# Reading a nanobody interface on TOM20, mutation by mutation

The target is a TOM20 homolog, a receptor subunit of the mitochondrial protein import machinery.

Target sequence: MIGLPDLKDVEAVQKFFLEEVQLGEELLARGDYEKGVDHLSNAVSVCGQPQQLLQVLQQTLPHPVFQMLIQRLPAVRQRFLAGMTAQNLVEDDVE

Starting nanobody (VHH) sequence: EVQLLESGGGLVQPGGSLRLSCAASGRTDSIGATGWFRQAPGKGREFVATITVSDGSTYYGDSVKGRFTISRDNSKNTAYLQMNSLRAEDTAVYYCAAAERVYLLGKFDGMYQYWGQGTQVTVSS

In silico complex, binder last:
Amino acid sequence: MIGLPDLKDVEAVQKFFLEEVQLGEELLARGDYEKGVDHLSNAVSVCGQPQQLLQVLQQTLPHPVFQMLIQRLPAVRQRFLAGMTAQNLVEDDVE
Amino acid sequence: EVQLLESGGGLVQPGGSLRLSCAASGRTDSIGATGWFRQAPGKGREFVATITVSDGSTYYGDSVKGRFTISRDNSKNTAYLQMNSLRAEDTAVYYCAAAERVYLLGKFDGMYQYWGQGTQVTVSS
């Protein structure tokens, strides 16, 4: 599910973060590496300390799975950047 | 609300041992995991160990595995970190942390909701 939280709401972002980590871990445990990586990439994209989280993920994920996550991060971050712009439409124009 | 109080830090010689305690108070029934992190001067915070409430599973950082042991006394809501074979590089402020549940084997500090103020451990030759 690709619903974005209200990025200005710290509690909503924290809830989204923890839910995405939980779901990512459950999917990886079931062998669904593609969906699991998508959810972990969402968690990284909203994380306040993404470099620290990536270090932990590198230590905890099999190397090929970590590489999948790294390859997907740019697209996922672009989606979150677009969502941040859309959530600010009341105060700013989108070109 | 959970409050955490670390104790047991101090000065110790290389090769020595030290035992840290983390006493929890307040709404302790919400704690699902207790962990230890450390921070040496000029460095980022490093994962040390975590223990889960539900099944007592333990996880350790690579730099301390085999030397440190985390444990918990359920009757006192207290976690312990037994540190053996201490080395100069173990010198740091050690922080106790608590979370409602464990994620990523407890290794990411952003998953912990409650933190103590830290206790200094110094290993000096």

Residues are numbered sequentially along each chain, not by an antibody numbering scheme. Every structure and binding effect described here is inferred by computation, and none has been observed experimentally.

The site is a mostly helical surface of the target, where hydrophobic Phe17, Leu18, Val21, Leu53, Val56 and Leu57 lie alongside polar Gln22, Glu25 and Gln52. The starting nanobody meets it with Tyr103, Leu104, Phe108 and Met111, all in its CDR3 loop. Each step mutates the best design so far and is compared with it.

## Step 1: R101V+D109L+G110A

All three mutations put hydrophobic side chains into CDR3. The binder's Arg101 only brushes target Gln22, its Asp109 grazes target Gln49 and Gln52, and its Gly110 has no consistent partner.

The combination is predicted to be deleterious, and the variant cannot be placed reliably on the target. Greasy side chains may be a poor match for these polar neighbours, or the loop may need the flexibility of glycine. The starting design is kept.

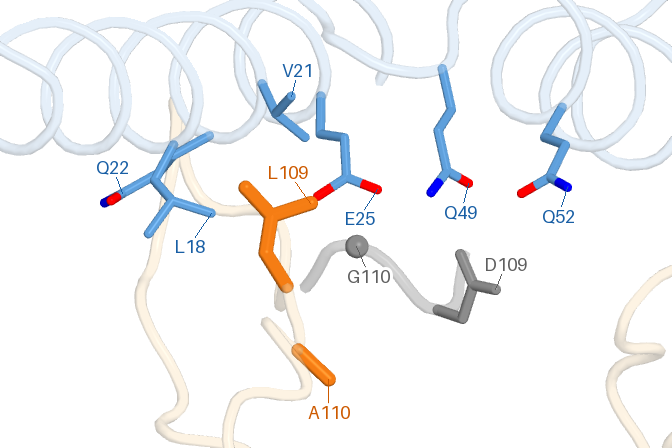
D109L and G110A are overlaid on the earlier pose near target Gln49 and Gln52, with old side chains in gray, new ones in orange and target residues in blue. Each close-up shows one of several predicted models, with close polar atoms joined by dashes; the text counts only contacts that most of the models share.

## Step 2: R101K

Lysine replaces the binder's Arg101, keeping a long, positive side chain at the position that lightly touches target Gln22.

The modelled interaction is essentially unchanged. Lys101 makes the same glancing contact. Elsewhere, binder Tyr103 gains a hydrogen bond to target Gln22 and binder Leu105 reaches target Thr60, while binder Met111 loses target Phe17 and Val21. These shifts may roughly cancel, and arginine stays.

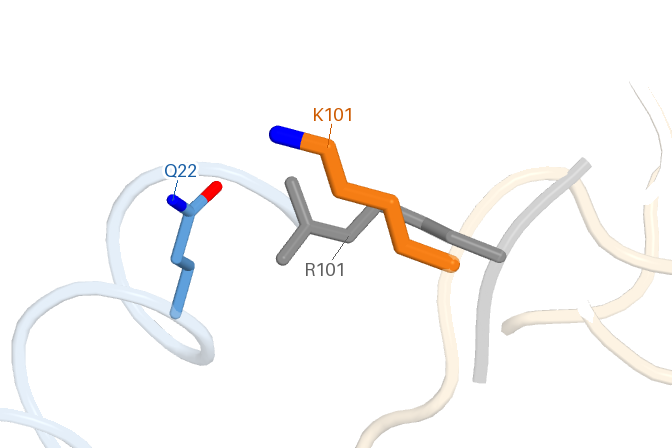
R101K is shown beside target Gln22.

## Step 3: R101Y+Y103D+F108D

Tyrosine replaces the binder's Arg101, near target Gln22, and two aromatic residues become aspartate. Binder Tyr103 lies against target Leu18, Val21 and Gln22, while binder Phe108 nestles among target Phe17, Cys47, Gln52, Leu53 and Val56.

This variant ranks worse and has no dependable binding mode. Burying a carboxylate among hydrophobic residues costs it its water, so F108D is a plausible cause, although the three mutations cannot be judged separately. None is kept.

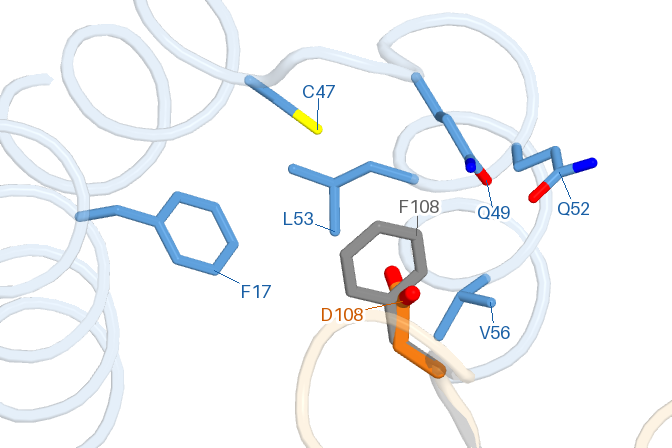
F108D is overlaid on the earlier pose among target Phe17, Cys47, Leu53 and Val56.

## Step 4: M111L

The binder's Met111 rests on target Phe17, Leu18 and Val21. Leucine is similarly hydrophobic, but branched and less flexible.

The mutation is predicted to be advantageous. Leu111 retains Phe17 and Val21 and gives up Leu18. Binder Tyr103 also leaves Leu18, gaining contact with target Glu25 and a hydrogen bond to target Gln22. Leucine may fit this patch with less loss of side-chain freedom, or the benefit may come through the tyrosine's new contacts. M111L is carried forward.

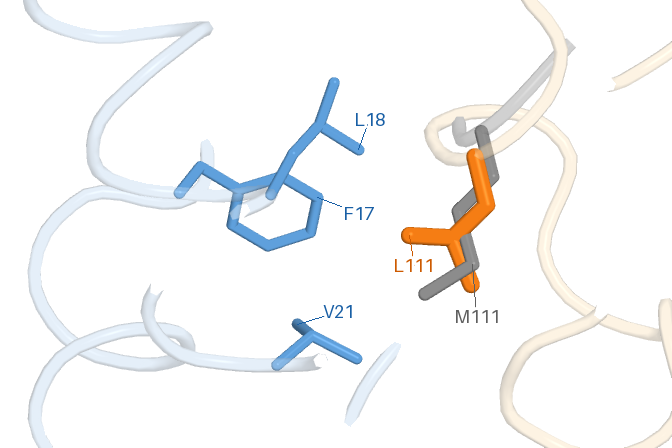
M111L is shown with target Phe17, Leu18 and Val21.

## Step 5: Y103S+Q113E

The binder's Tyr103, now lying against target Val21, Gln22 and Glu25 and hydrogen bonded to Gln22, shrinks to serine. Its Gln113, which skims target Leu18, becomes glutamate.

The modelled interaction gets stronger. Ser103 hydrogen bonds to Glu25, and Glu113 settles against Leu18, presumably through its methylene groups. The loop also rearranges its contacts: binder Leu105 takes over target Val21, Val56 and Leu57 from binder Leu104. Removing the ring may let the loop seat differently, but neither mutation can be credited alone. Both are kept.

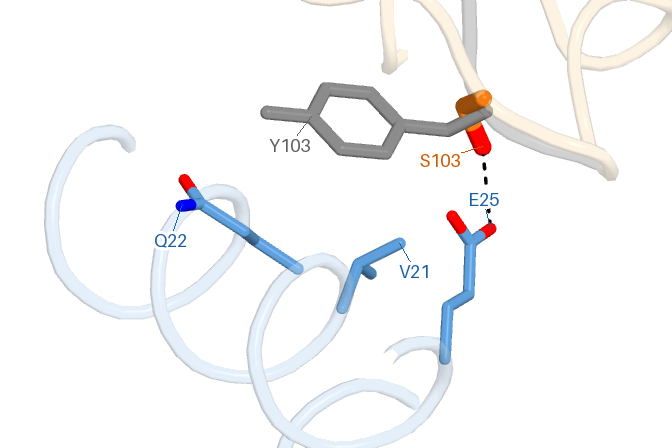
Y103S is shown with target Val21, Gln22 and Glu25.

## Step 6: L105Y+F108T

The binder's Leu105, which covers target Val21, Val56, Leu57 and Thr60, becomes a larger tyrosine. Its Phe108, in contact with target Phe17, Cys47, Gln49, Gln52 and Leu53, becomes a small threonine.

The pair is predicted to be severely damaging, leaving no trustworthy model of the complex. Tyrosine may crowd a surface that suits leucine, and threonine probably cannot fill the space of a phenyl ring. Either could be responsible, and both are dropped.

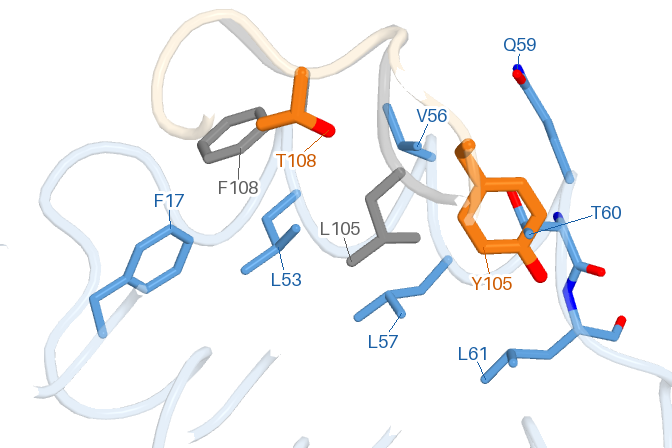
L105Y and F108T are overlaid on the earlier pose near target Phe17, Leu53, Val56, Leu57 and Thr60.

## Step 7: R101P

In the best design so far, the binder's Arg101 lies against target Gln22. Proline removes its reach and charge and restricts the backbone.

The result ranks far worse. Pro101 only grazes Gln22, and the effects spread along the loop. Binder Leu105 gains target Leu53 but loses Val56 and Thr60, and binder Leu111 loses target Phe17. Since flexible lysine was tolerated here, proline probably disturbs the way CDR3 presents its hydrophobic residues. Arg101 remains.

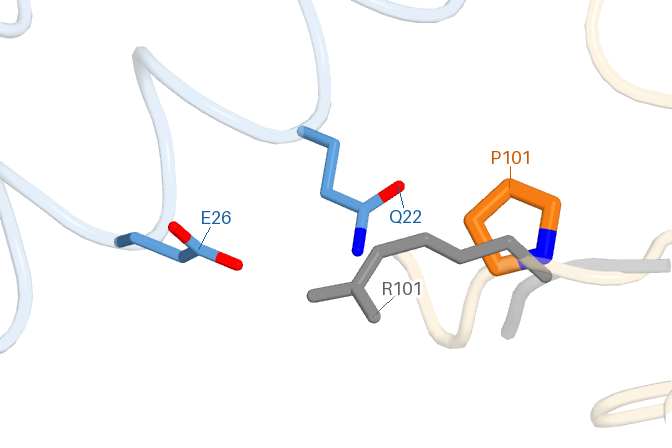
R101P is shown near target Gln22 and Glu26.

## Step 8: L104K

The binder's Leu104 now touches target Glu25 and Thr60, and its backbone hydrogen bonds to Glu25. The mutation puts a positive charge in its place.

The change is predicted to be beneficial. Lys104 preserves the backbone hydrogen bond but loses the other contacts, so the contacts alone do not explain the gain. With Leu105 covering the hydrophobic patch, position 104 may be better served by a water-friendly residue that complements the nearby negative charge, though no salt bridge is seen. L104K joins the design.

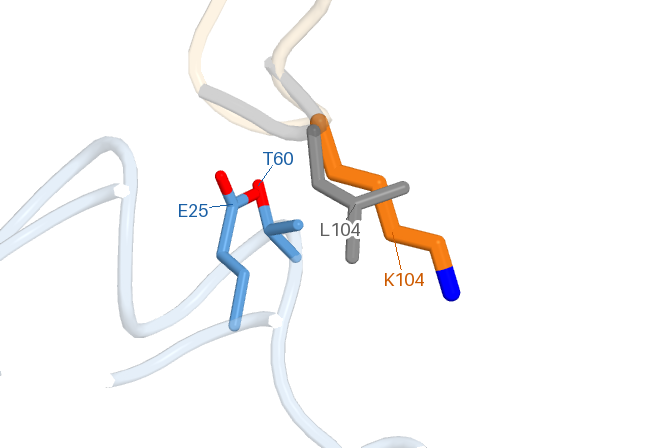
L104K is shown with target Glu25 and Thr60.

## Step 9: T52I

The binder's Thr52 sits in CDR2 and makes no lasting contact with the target. Isoleucine keeps its branched shape but removes the hydroxyl.

This mutation is predicted to be neutral. Ile52 does not engage the target either, which probably explains the lack of effect. The best design so far keeps threonine.

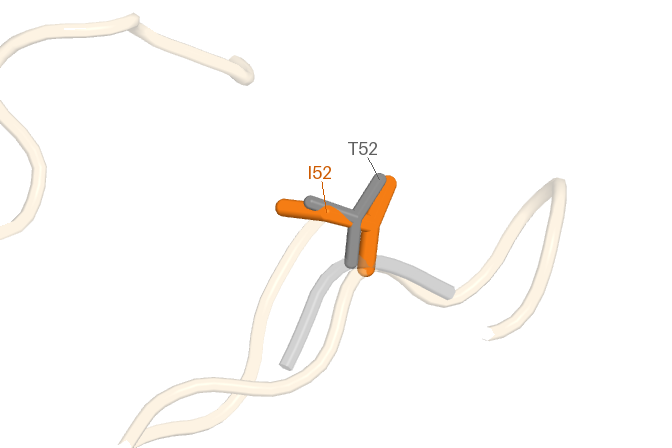
T52I is shown with no target residue close enough to draw.

## Step 10: R101L+V102Y+F108M

Leucine replaces the binder's Arg101, which by now touches target Leu18 and Gln22 and hydrogen bonds to the latter. Binder Val102, at the fringe of target Glu25, becomes tyrosine. Binder Phe108, still against target Phe17, Leu53 and their neighbours, becomes methionine.

The modelled interaction gets much weaker, and the nanobody's placement becomes uncertain. Leucine cannot form the arginine's side-chain hydrogen bonds, methionine lacks a flat ring, and tyrosine adds bulk. Any of these might contribute, and the set is discarded.

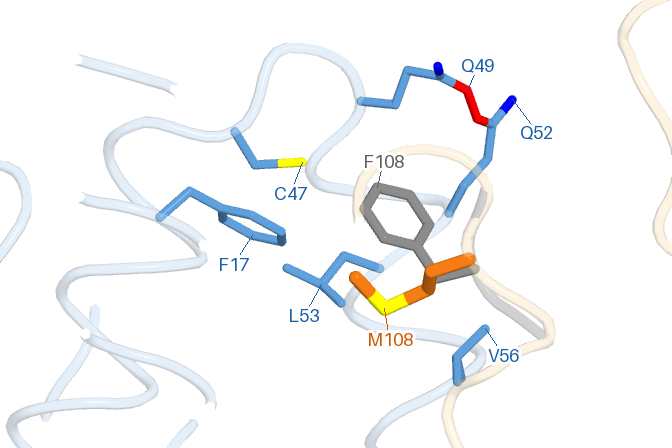
F108M is overlaid on the earlier pose among target Phe17, Cys47, Gln52 and Leu53.

## Step 11: S103E

The binder's Ser103 hydrogen bonds to target Glu25. Glutamate makes this side chain longer and negatively charged.

The variant ranks far worse, with no reliable docked arrangement. The likely reason is that a hydrogen-bond donor gives way to a carboxylate that repels Glu25. Size alone is a less convincing explanation, because the larger tyrosine was accommodated in earlier designs. Serine is retained.

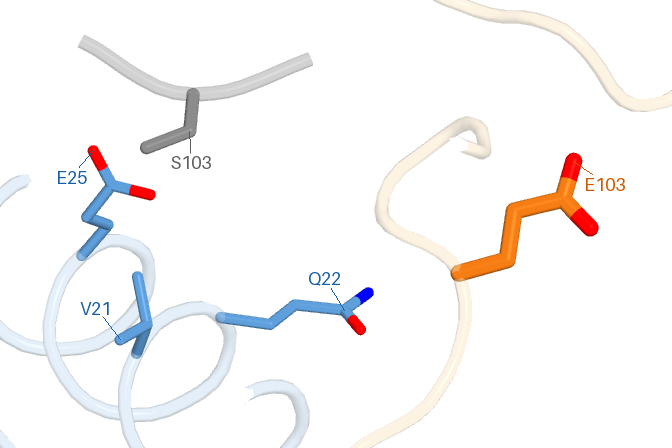
S103E is overlaid on the earlier pose near target Val21, Gln22 and Glu25.

## Step 12: S103K+D109G

Here the binder's Ser103, the partner of target Glu25, becomes lysine. Binder Asp109, in marginal contact with target Gln49, becomes glycine.

Together they are predicted to be strongly deleterious, and no credible pose emerges. A charge opposite to Glu25 therefore does not guarantee a gain. Lysine may be unable to reproduce the short hydrogen bond geometry of serine, or a new glycine may loosen the loop. Neither mutation is adopted.

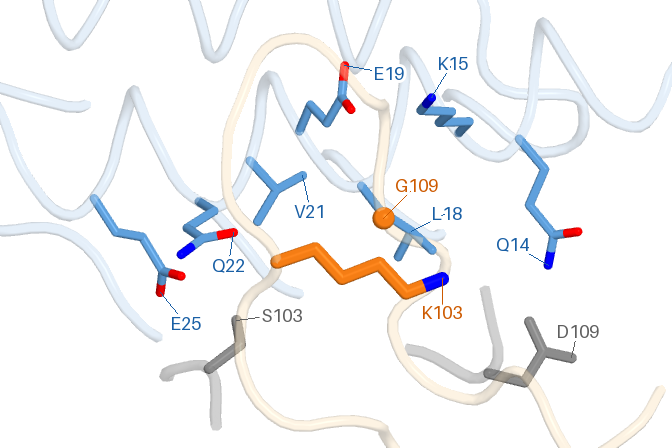
S103K and D109G are overlaid on the earlier pose, with target residues including Leu18, Val21, Gln22 and Glu25.

## Step 13: T52I+G106L+D109P

The CDR2 mutation T52I is combined with two changes in CDR3. Neither Thr52 nor Gly106 of the binder has a steady target partner, and its Asp109 just reaches target Gln49.

This combination is predicted to be advantageous. Pro109 rests against target Gln52, while binder Ile52 and Leu106 make no consistent contact. T52I alone was neutral, which points toward the CDR3 pair. Replacing a glycine and adding a proline could both stiffen the loop around Phe108, but their shares are unknown. All three are carried forward.

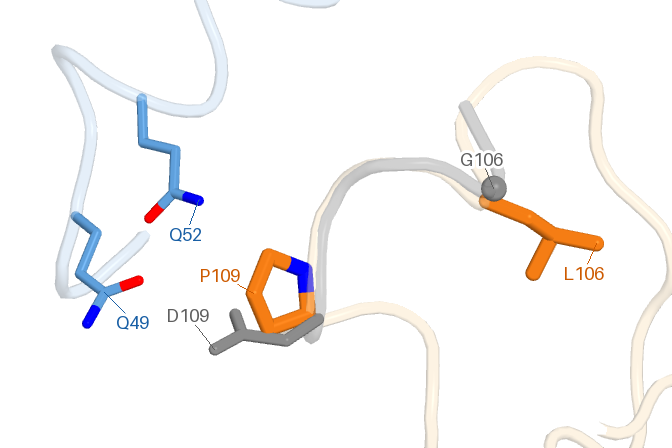
D109P and G106L are shown with target Gln49 and Gln52.

## Step 14: L111G+E113N

The binder's Leu111, which leans on target Phe17, becomes glycine. Its Glu113, lying against target Leu18, becomes the shorter, uncharged asparagine.

The modelled interaction is far weaker, and the complex can no longer be predicted with confidence. Glycine would uncover Phe17 and add flexibility, while asparagine may fall short of Leu18. The two effects are not separated, and both mutations are set aside.

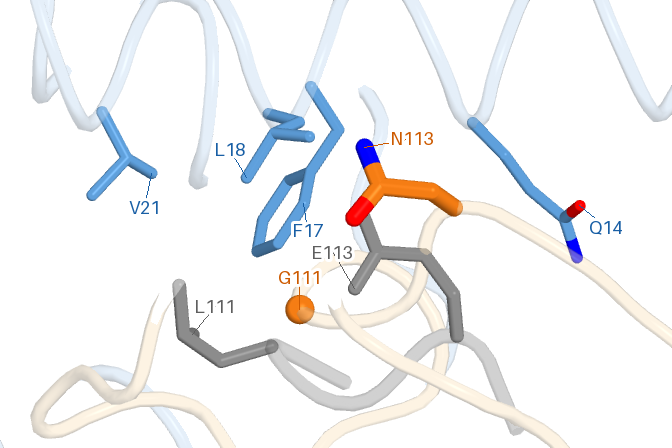
L111G and E113N are shown with target Gln14, Phe17, Leu18 and Val21.

## Step 15: F108L

The binder's Phe108 contacts target Phe17, Cys47, Gln49, Gln52 and Leu53. Leucine keeps the position hydrophobic but removes the aromatic ring.

This single mutation is predicted to be highly damaging, and the nanobody loses its well-defined pose. Hydrophobicity alone appears insufficient: the ring's size and flat shape probably matter. That fits the poorer ranking of the combinations carrying aspartate, threonine or methionine here. Phe108 stays.

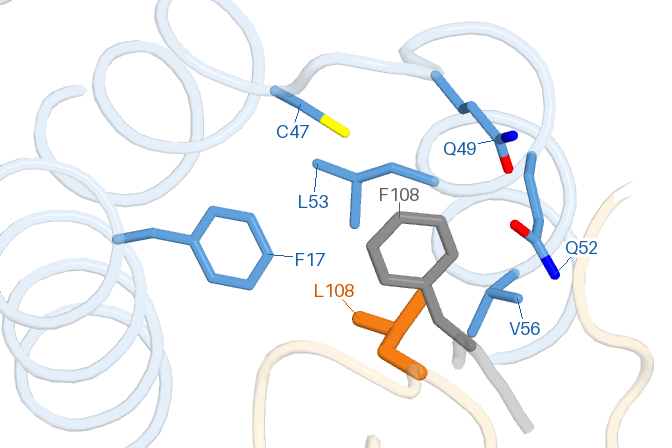
F108L is overlaid on the earlier pose among target Phe17, Cys47, Gln49, Gln52 and Leu53.

## Step 16: S30I+D55S

The binder's Ser30 in CDR1 becomes isoleucine, and its Asp55 in CDR2 becomes serine. Neither original residue holds a contact with the target.

The pair is predicted to be tolerated, ranking about level with the best design so far. The new side chains also lack target partners, consistent with an interface dominated by CDR3. They are not carried forward.

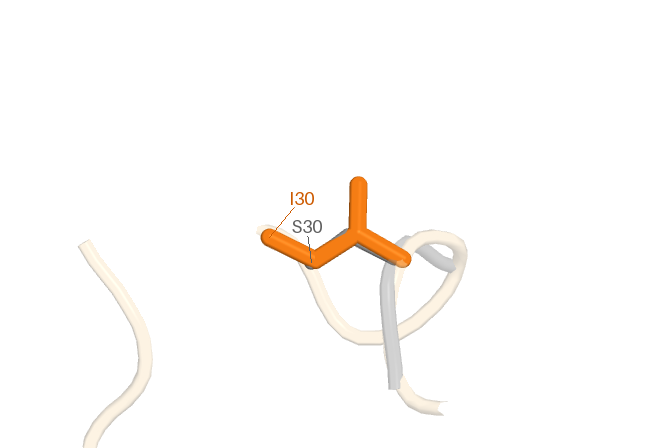
S30I is shown with no target residue near enough to draw.

## The resulting design

The overall best design comes from step 13 and carries T52I+Y103S+L104K+G106L+D109P+M111L+Q113E.

Final sequence: EVQLLESGGGLVQPGGSLRLSCAASGRTDSIGATGWFRQAPGKGREFVATIIVSDGSTYYGDSVKGRFTISRDNSKNTAYLQMNSLRAEDTAVYYCAAAERVSKLLKFPGLYEYWGQGTQVTVSS

It ranks far better than the start, and its interface is predicted with confidence. Beyond the mutated positions, binder Lys107 touches target Val56, and framework Arg45 forms a backbone hydrogen bond with target Gln52.

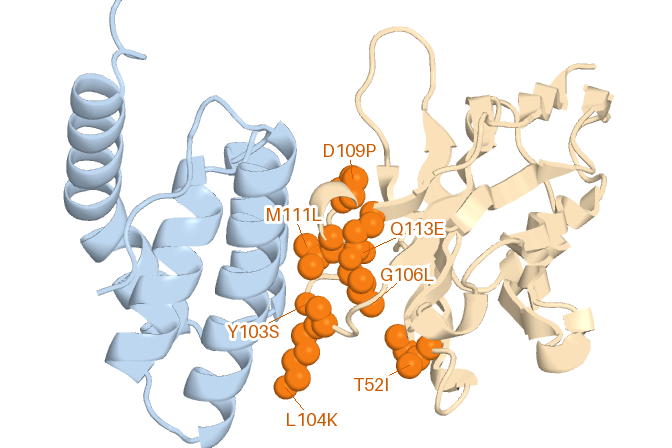
The whole final complex is shown with the target in pale blue, the binder in pale orange and the side chains that differ from the start as orange spheres.

## What this target wants from a binder

The predictions favor a CDR3 with well-fitted hydrophobic side chains: phenylalanine at 108 against target Phe17, Cys47 and Leu53, leucine at 105 over target Val56, Leu57 and Thr60, and leucine at 111 on target Phe17. The evidence is most direct for 108 and 111, where single mutations isolate the effect.

At the polar edge, they favor a long, positive residue at binder position 101 near target Gln22, with serine at 103 and lysine at 104 beside target Glu25. Ser103, Glu113, Leu106 and Pro109 belong to the favored loop, but each arrived in a combination, so its own contribution is uncertain.

The predictions argue against losing the ring at 108, putting proline at 101 or placing glutamate at 103. They also discourage shortening 111 and 113 together, and the mutations tried in CDR1 and CDR2 offer no computed gain by themselves.